# Refining an antibody Fv against a Chloroflexota monooxygenase

An arginine followed by two glycines and a proline marks the site studied here, on an antibiotic biosynthesis monooxygenase from Chloroflexota. In the starting antibody Fv, the light chain gathered around this arginine, while the heavy chain covered neighbouring acidic residues and an adjacent helix.

Target: MEVPIVITEVAIFTALPGKDDQLGHAILQGLDIVRQHSECITAHATRCIEQPGRYMVNIVWTSLEAHTVDFRGGPLFPQWRGYIDGLIEGSAEIFHYQPF

Starting design: VH: QVQLPESGPRLVKPSETLSLTCSVSGESVSKGNFSLTWIRQHPGKGLEWIGNILLDGITNYSPSLKTRLTISIDTSKNQFYLRLNSATAADTAVYYCARFSVSRNRETGTSDYQFVWGQGTTVTVSS VL: DIVMTQSPLSLPVTPGEPASISCRSSQSLQYWDDLNYLDWYLQKPGQSPQLLIYLASNRASGVPDRFSGSGSGTYFTLKISRVEAEDVGVYYCMQRLQILWTFGQGTKVEIK

In silico complex, binder last:
């Protein structure tokens, strides 16, 4: 039995001081851009209960390269960055997970 | 292959609106994985980005042209448009439309980056 | 705006010899990943630009392997290992790190 292997991107974002709600709204707008990508299967965000302004973004891609090559090198990524830039502390913490 | 012929008047009088159409053909890529861009080249000069539009209608404009510029798309006609109000002699240029897309070849698992430019159309702004 | 500066602006070449063009940006073109958002285009006489190299070092489909790109951050190089007569034209680097694309001034490559 052959099952397609999908990749889960987990990205953690921390808002700059005073930007908690702004970052939350920006992430939701940015996910609308991400969902337009033909290799994006699902995209969702949740807010950390213990640390307001900390957000987790989960995006399921058809492959690792769909995210790291096609999206990041492609036409939608600058628009995604346009929503996020200036609102986060440092850079996002991003890891990719595969089924086991 | 993807083709992007530009069309519109070659001569525009000062203060009038410069209007161009880009027709996109041969497109077989996935929905939303591209942007459509206008670029111009002044006589004897380099290339200048004008603005772009995404499939969902989001636009971005060059700050120097923003107040005069409208880019729009008609997905039912596979066309996108440039309108530049209050034309001056400084707007004389070759205007290109371009499509930037990335698709994935499912047989090879590789990416195909495509930056396709139209042939360009010369617009002269002169009395 | 990110300013892109090419050198040289004019490059007379002899077929069979190597050629090199540099491109410097006023800001780093590397995002916090490894990617450098720098492309190279060739505009042959009477034609529209065509992509040669994307993301600093990747050859576009159909581009001969005599073309190579290298560099990162603020300094990038396009090399042609053995120039052919069909390689004449104006070469441009372009940044697309930002939504607003900016181009170098162009390097005119011509047979001397």
């Amino acid at each position: 039995m052959e099952v397609p292997i999908v990749i889960t991107e987990v990205a953690i974002f921390t808002a700059l001081p005073g930007k908690d709600d702004q970052l939350g709204h920006a992430i939701l707008q940015g996910l609308d851009i991400v969902r337009q990508h033909s290799e994006c299967i699902t995209a969702h965000a949740t807010r950390c209960i213990e640390q307001p302004g900390r957000y987790m973004v989960n995006i399921v891609w058809t492959s690792l390269e769909a995210h790291t090559v096609d999206f990041r090198g492609g036409p939608l990524f600058p628009q995604w960055r346009g929503y996020i830039d200036g609102l986060i502390e440092g850079s996002a913490e991003i890891f990719h997970y595969q089924p086991f | 292959q993807v083709q992007l012929p530009e069309s519109g008047p070659r001569l525009v009088k000062p203060s009038e609106t410069l209007s161009l159409t880009c027709s996109v053909s041969g497109e077989s890529v996935s929905k939303g994985n591209f942007s459509l861009t206008w670029i111009r080249q002044h006589p004897g000069k380099g290339l200048e980005w004008i603005g772009n539009i995404l499939l969902d209608g989001i636009t971005n404009y060059s700050p120097s042209l923003k107040t005069r510029l409208t880019i729009s798309i008609d997905t039912s006609k596979n066309q996108f448009y440039l309108r530049l109000n209050s034309a001056t002699a400084a707007d004389t240029a070759v205007y290109y439309c371009a499509r930037f897309s990335v698709s994935r070849n499912r047989e090879t698992g590789t990416s195909d980056y495509q930056f396709v430019w139209g042939q360009g159309t010369t617009v002269t702004v002169s009395s | 705006d990110i300013v892109m500066t090419q050198s040289p602006l004019s490059l007379p070449v002899t077929p069979g010899e190597p050629a090199s063009i540099s491109c410097r940006s006023s800001q780093s073109l590397q995002y916090w990943d490894d990617l450098n958002y720098l492309d190279w285009y060739l505009q042959k006489p009477g034609q529209s630009p065509q992509l040669l190299i994307y993301l600093a070092s990747n050859r576009a489909s159909g581009v001969p392997d005599r073309f190579s790109g290298s560099g990162s951050g603020t300094y990038f190089t396009l090399k042609i290992s053995r120039v052919e007569a069909e390689d004449v034209g104006v070469y441009y680097c372009m940044q697309r790190l930002q939504i607003l694309w900016t181009f170098g001034q162009g390097t005119k490559v011509e047979i001397k």

All structures and outcomes were computed rather than measured, with the effect of each change inferred from how a predictive model rated the interface. Numbering is sequential along each chain, and heavy-chain and light-chain residues belong to the binder. Each round was built on, and compared with, the best design so far, called the parent.

## Round 1

Heavy-chain K31→E was combined with light-chain W32→N. The lysine had grazed target Q36 and S38, and the tryptophan had rested against target S91, A92 and I94. The pair was predicted to be severely damaging and was dropped. No reliable pose emerged, so contacts could not explain the result, although a new negative charge near target E39 may have been unfavourable.

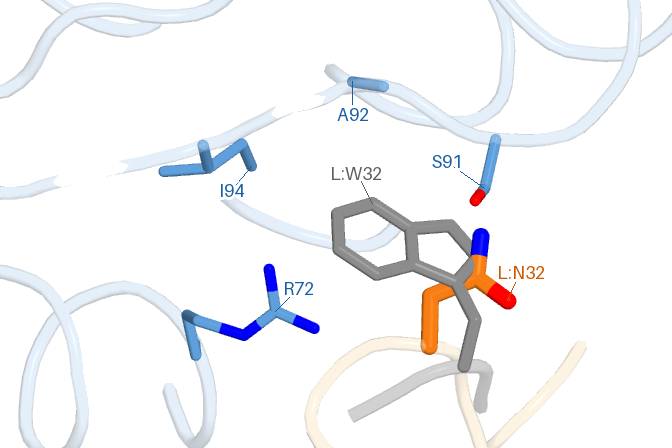
Light-chain W32→N is overlaid on the parent's pose near target R72, S91, A92 and I94, with the old side chain gray, the new one orange and target residues blue. Only one of the repeated predictions is pictured each time, with dashes for its possible hydrogen bonds; the text follows the consensus of the predictions, so the two can differ.

## Round 2

Heavy-chain D56→N and R104→S accompanied light-chain Y31→K. The aspartate had hydrogen-bonded to target Q36, the arginine had formed a salt bridge with target D70 and touched E65, and the tyrosine had lain against target F77 and R81. The modelled interaction got weaker, and the parent stood.

The asparagine stayed on Q36, the serine hydrogen-bonded to D70, and the lysine paired with target D85 but left F77. Losing the arginine's charge or the tyrosine's ring may have outweighed these contacts.

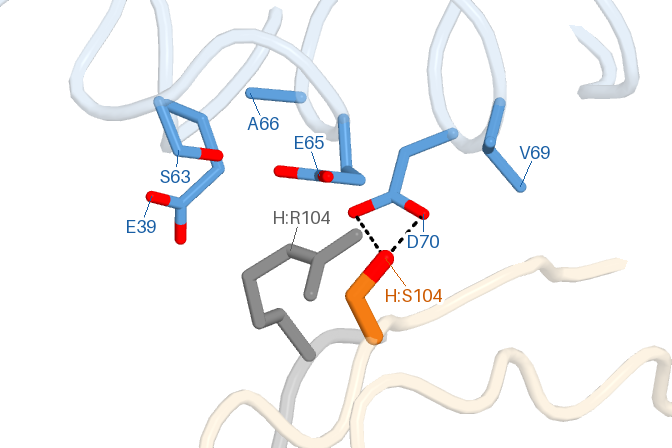
Heavy-chain R104→S is shown with target E39, E65 and D70.

## Round 3

Heavy-chain G32→A and L54→I altered a glycine that skirted target Q36 and L76 and a leucine that met target L76 and Q79. The replacements were predicted to be tolerated, without gain, and were not kept. Isoleucine preserved the leucine's contacts, and alanine met Q36 as heavy-chain D56 let go of it, possibly an even exchange.

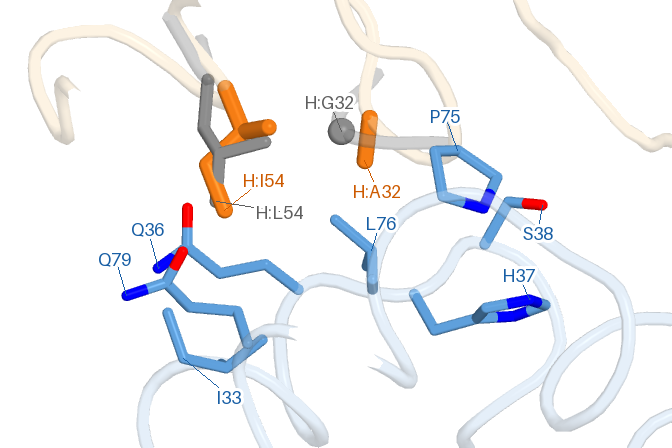
Heavy-chain L54→I and G32→A appear beside target Q36, L76 and Q79.

## Round 4

Heavy-chain R104→F replaced the partner of target E65 and D70, while light-chain Y37→Q replaced a ring lying against target R72 and F77. The combination was expected to reduce affinity and was discarded. Phenylalanine still touched E65 but bonded to D70 only through its own backbone, and glutamine kept just the tyrosine's hydrogen bond to the R72 backbone. As in round 2, the missing salt bridge was a plausible cause.

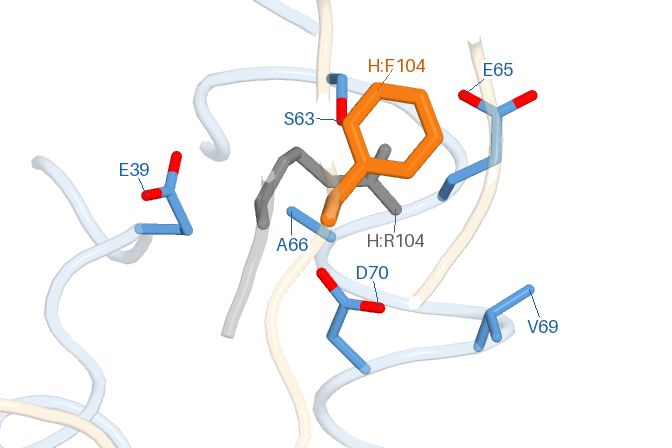
Heavy-chain R104→F is drawn with target E65, V69 and D70.

## Round 5

Heavy-chain F34→E and Y113→W came next. The phenylalanine had brushed target P75, and the tyrosine had covered target G73 while hydrogen-bonding to the V69 backbone. The modelled interaction got far weaker, leaving the parent in place. With no dependable pose, a partly buried carboxylate or an oversized ring could only be suspected.

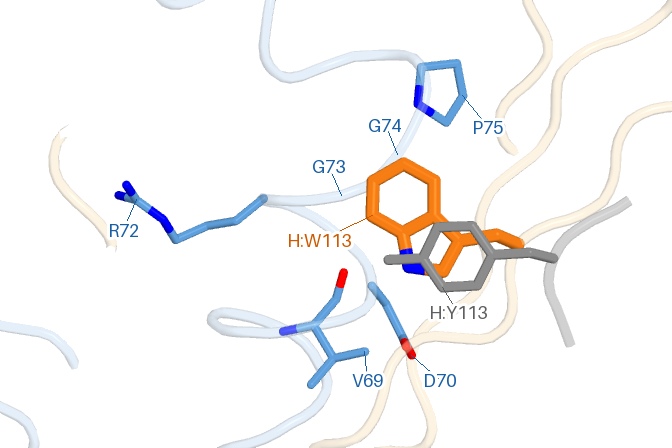
Heavy-chain Y113→W is superimposed on the parent's pose near target V69 and G73.

## Round 6

Heavy-chain D56→S and I58→V were joined by light-chain I99→V. D56 had hydrogen-bonded to target Q36, I58 had lain at the fringe of target I33, Q79 and Y83, and I99 had contacted target P78 and Q79. This set was predicted to be advantageous and became the parent.

Serine gave up the hydrogen bond, heavy-chain V58 settled against I33, and light-chain V99 retained P78 and Q79. Smaller side chains may have let the surfaces fit more closely, but none could be credited alone.

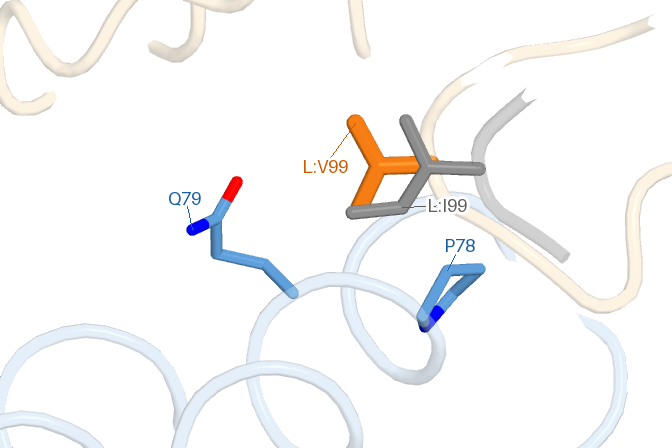
Light-chain I99→V is shown against target P78 and Q79.

## Round 7

Heavy-chain R106→G and light-chain R96→F replaced arginines that had, respectively, paired with target E39 and hydrogen-bonded to the target G73 backbone. Expected affinity hardly moved, and the parent was retained. Both interactions vanished, as did the contacts of heavy-chain Y113 with target V69 and G73. Either these were dispensable or new contacts, such as heavy-chain V102 against target G74, compensated.

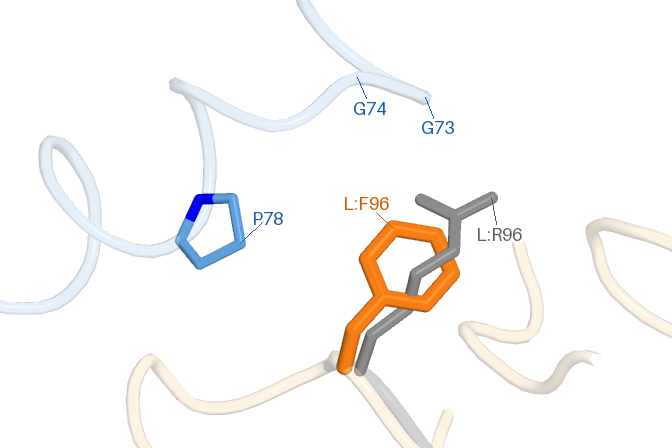
Light-chain R96→F appears with target G73, G74 and P78.

## Round 8

Heavy-chain F34→W and N60→Y enlarged a residue at the edge of target P75 and L76 and another that hydrogen-bonded to target Q79. They were expected to reduce affinity sharply and were rejected. Tryptophan scarcely reached P75, while tyrosine leaned on Q79 without the hydrogen bond. These modest contact changes did not explain so large a loss, though added bulk may have strained the loops.

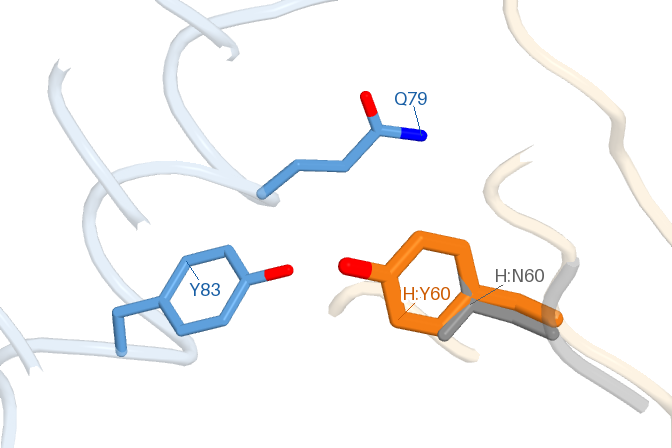
Heavy-chain N60→Y is drawn beside target Q79 and Y83.

## Round 9

Heavy-chain L54→I, L55→I and Y113→G were made together. L54 had touched target I33, L76 and Q79, L55 had met target Q36, and Y113 had engaged target V69 and G73. The variant was predicted to be strongly damaging and was set aside. I54 lost Q79, I55 drew back from Q36, and glycine made no lasting contact. Removing the ring may have left a gap or loosened CDR-H3.

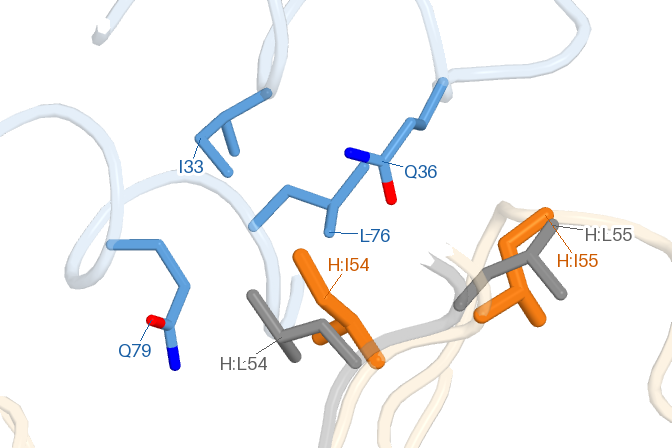
Heavy-chain L54→I and L55→I are shown with target I33, Q36, L76 and Q79.

## Round 10

Heavy-chain N60→K and Y113→F changed the hydrogen-bond partners of target Q79 and the target V69 backbone, respectively. The modelled interaction stayed about as strong, and neither replacement was adopted. Lysine found no stable partner, whereas phenylalanine lay against target V69 and G73. Both hydrogen bonds therefore seemed expendable, and the ring at position 113 probably mattered more than its hydroxyl.

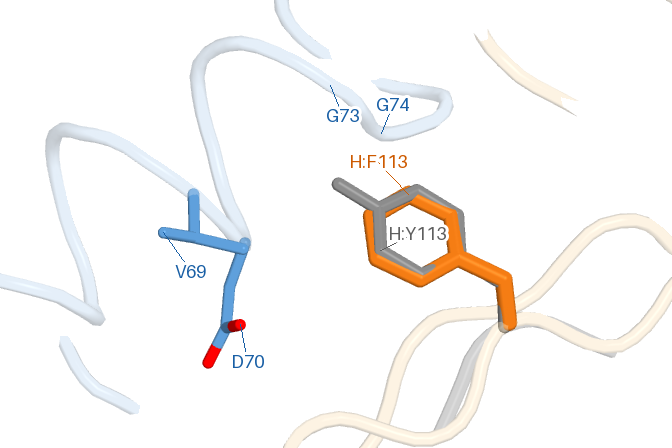
Heavy-chain Y113→F appears beside target V69, D70 and G73.

## Round 11

Heavy-chain L54→I and L55→I returned, now with light-chain Q98→N. The leucines had covered target I33, Q36, L76 and Q79, and the glutamine had just reached target P78. A fall in predicted affinity left the parent unchanged.

I54 again lost Q79, I55 held Q36, and asparagine remained peripheral. Since L54→I was tolerated in round 3, adjacent β-branched residues may have fitted poorly. The steeper decline in round 9 also pointed to an added cost from Y113→G.

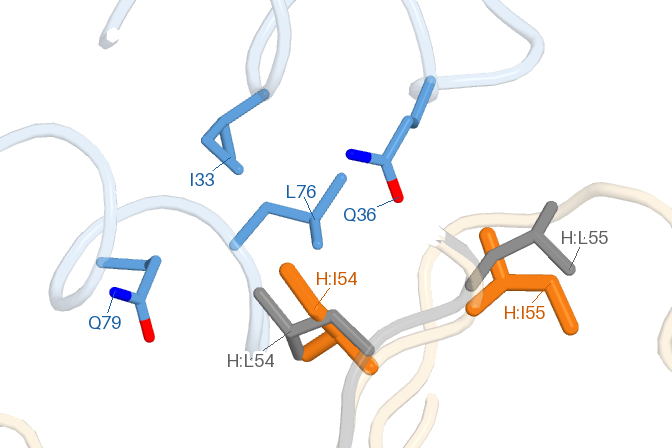
Target I33, Q36, L76 and Q79 are drawn around heavy-chain L54→I and L55→I.

## Round 12

Heavy-chain R106→M was tested with light-chain Y37→N and R96→N. The old residues had engaged, in turn, target E39, target R72 and F77, and the target G73 backbone. The set was predicted to be tolerated but was not carried forward. Methionine lost E39, N96 merely grazed target P78, and N37 hydrogen-bonded to R72, which also gained a salt bridge from light-chain D33. Again, neither binder arginine appeared essential.

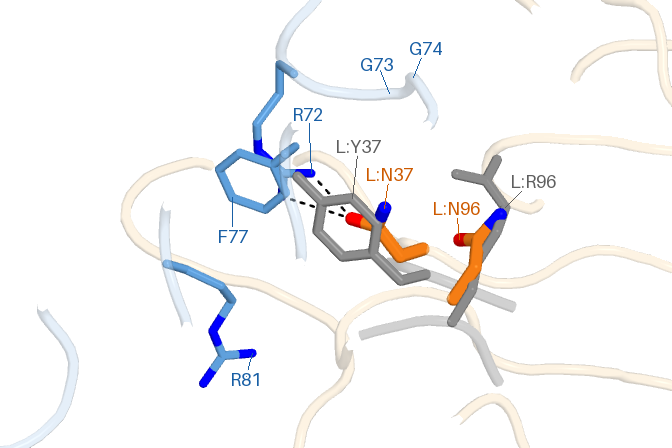
Light-chain Y37→N and R96→N are shown near target R72, G73 and F77.

## Round 13

Light-chain W32→D and L97→Y replaced a tryptophan resting on target I88, S91 and A92 and a leucine that touched target R81 and bonded to it through the binder backbone. Together they were expected to enhance affinity, and the variant became the parent.

Light-chain D32 and its neighbour D33 formed salt bridges with target R72, while tyrosine preserved the leucine's interactions. A flat ring can suit an arginine well and may have helped at R81, but its effect was not separated from that of the new charge.

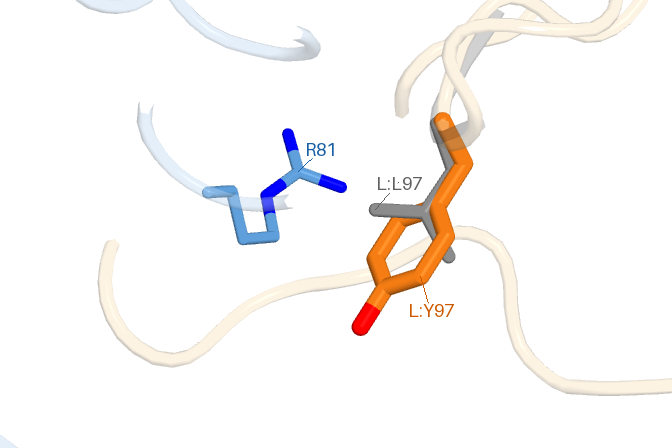
Light-chain L97→Y is drawn against target R81.

## Round 14

Heavy-chain S35→V was paired with light-chain L35→F. The serine had only skimmed target P75, and the leucine had lain along target R72. The modelled interaction got stronger, and both replacements entered the parent. Valine now pressed against P75, and phenylalanine spanned target R72 and G73. Although some contacts elsewhere were lost, fuller nonpolar coverage of this glycine- and proline-rich turn was a likely benefit.

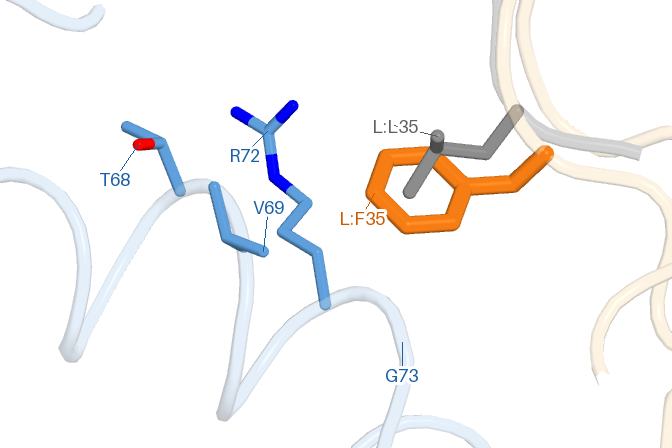
Light-chain L35→F appears with target T68, V69, R72 and G73.

## Round 15

Heavy-chain S56→V and light-chain D32→A replaced a serine loosely adjoining target I33 and Q36 and an aspartate paired with target R72. Predicted affinity was essentially unchanged, so the parent remained. Valine reached the target's own D32, while alanine had no persistent contact. Unless valine compensated, the salt bridge contributed little, hinting that the gain in round 13 arose elsewhere.

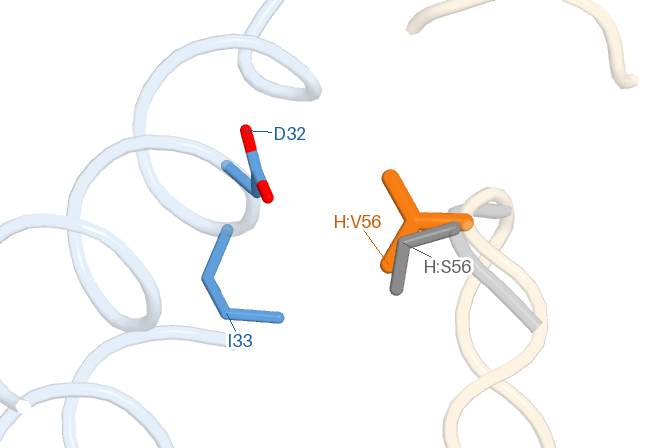
Heavy-chain S56→V is shown beside target D32 and I33.

## The resulting design

The best design came from round 14, and its modelled interaction was far stronger than at the start, with a confidently predicted interface. It carried heavy-chain S35→V, D56→S and I58→V, and light-chain W32→D, L35→F, L97→Y and I99→V.

Final design: VH: QVQLPESGPRLVKPSETLSLTCSVSGESVSKGNFVLTWIRQHPGKGLEWIGNILLSGVTNYSPSLKTRLTISIDTSKNQFYLRLNSATAADTAVYYCARFSVSRNRETGTSDYQFVWGQGTTVTVSS VL: DIVMTQSPLSLPVTPGEPASISCRSSQSLQYDDDFNYLDWYLQKPGQSPQLLIYLASNRASGVPDRFSGSGSGTYFTLKISRVEAEDVGVYYCMQRYQVLWTFGQGTKVEIK

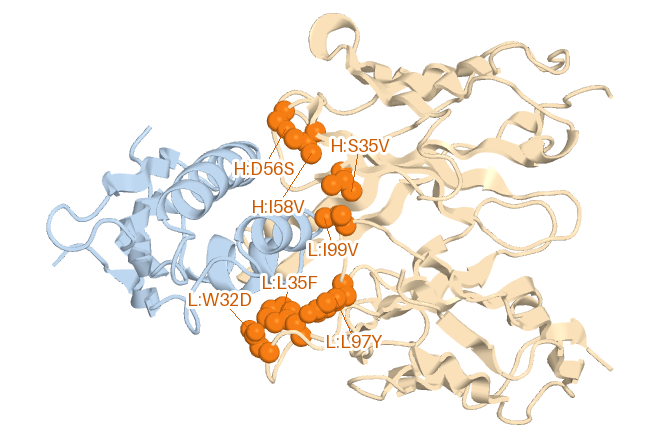
The final complex is shown with the target pale blue, the binder pale orange and side chains that differ from the start as orange spheres.

The predictions favoured close nonpolar coverage of target R72 through R81. This came from aromatics at light-chain 31, 35 and 97, tyrosine or phenylalanine at heavy-chain 113, valines at heavy-chain 35 and light-chain 99, and leucine at heavy-chain 54. They also favoured arginine at heavy-chain 104, opposite target D70, and compact residues at heavy-chain 56 and 58. Charges at heavy-chain 106 and light-chain 32 and 96 seemed optional.

Because replacements always came in groups, the cautions were provisional. The predictions disfavoured designs with glutamate at heavy-chain 31 or 34, larger aromatics at heavy-chain 34 and 60, paired isoleucines at heavy-chain 54 and 55, a neutral residue at heavy-chain 104, or glycine or tryptophan at heavy-chain 113.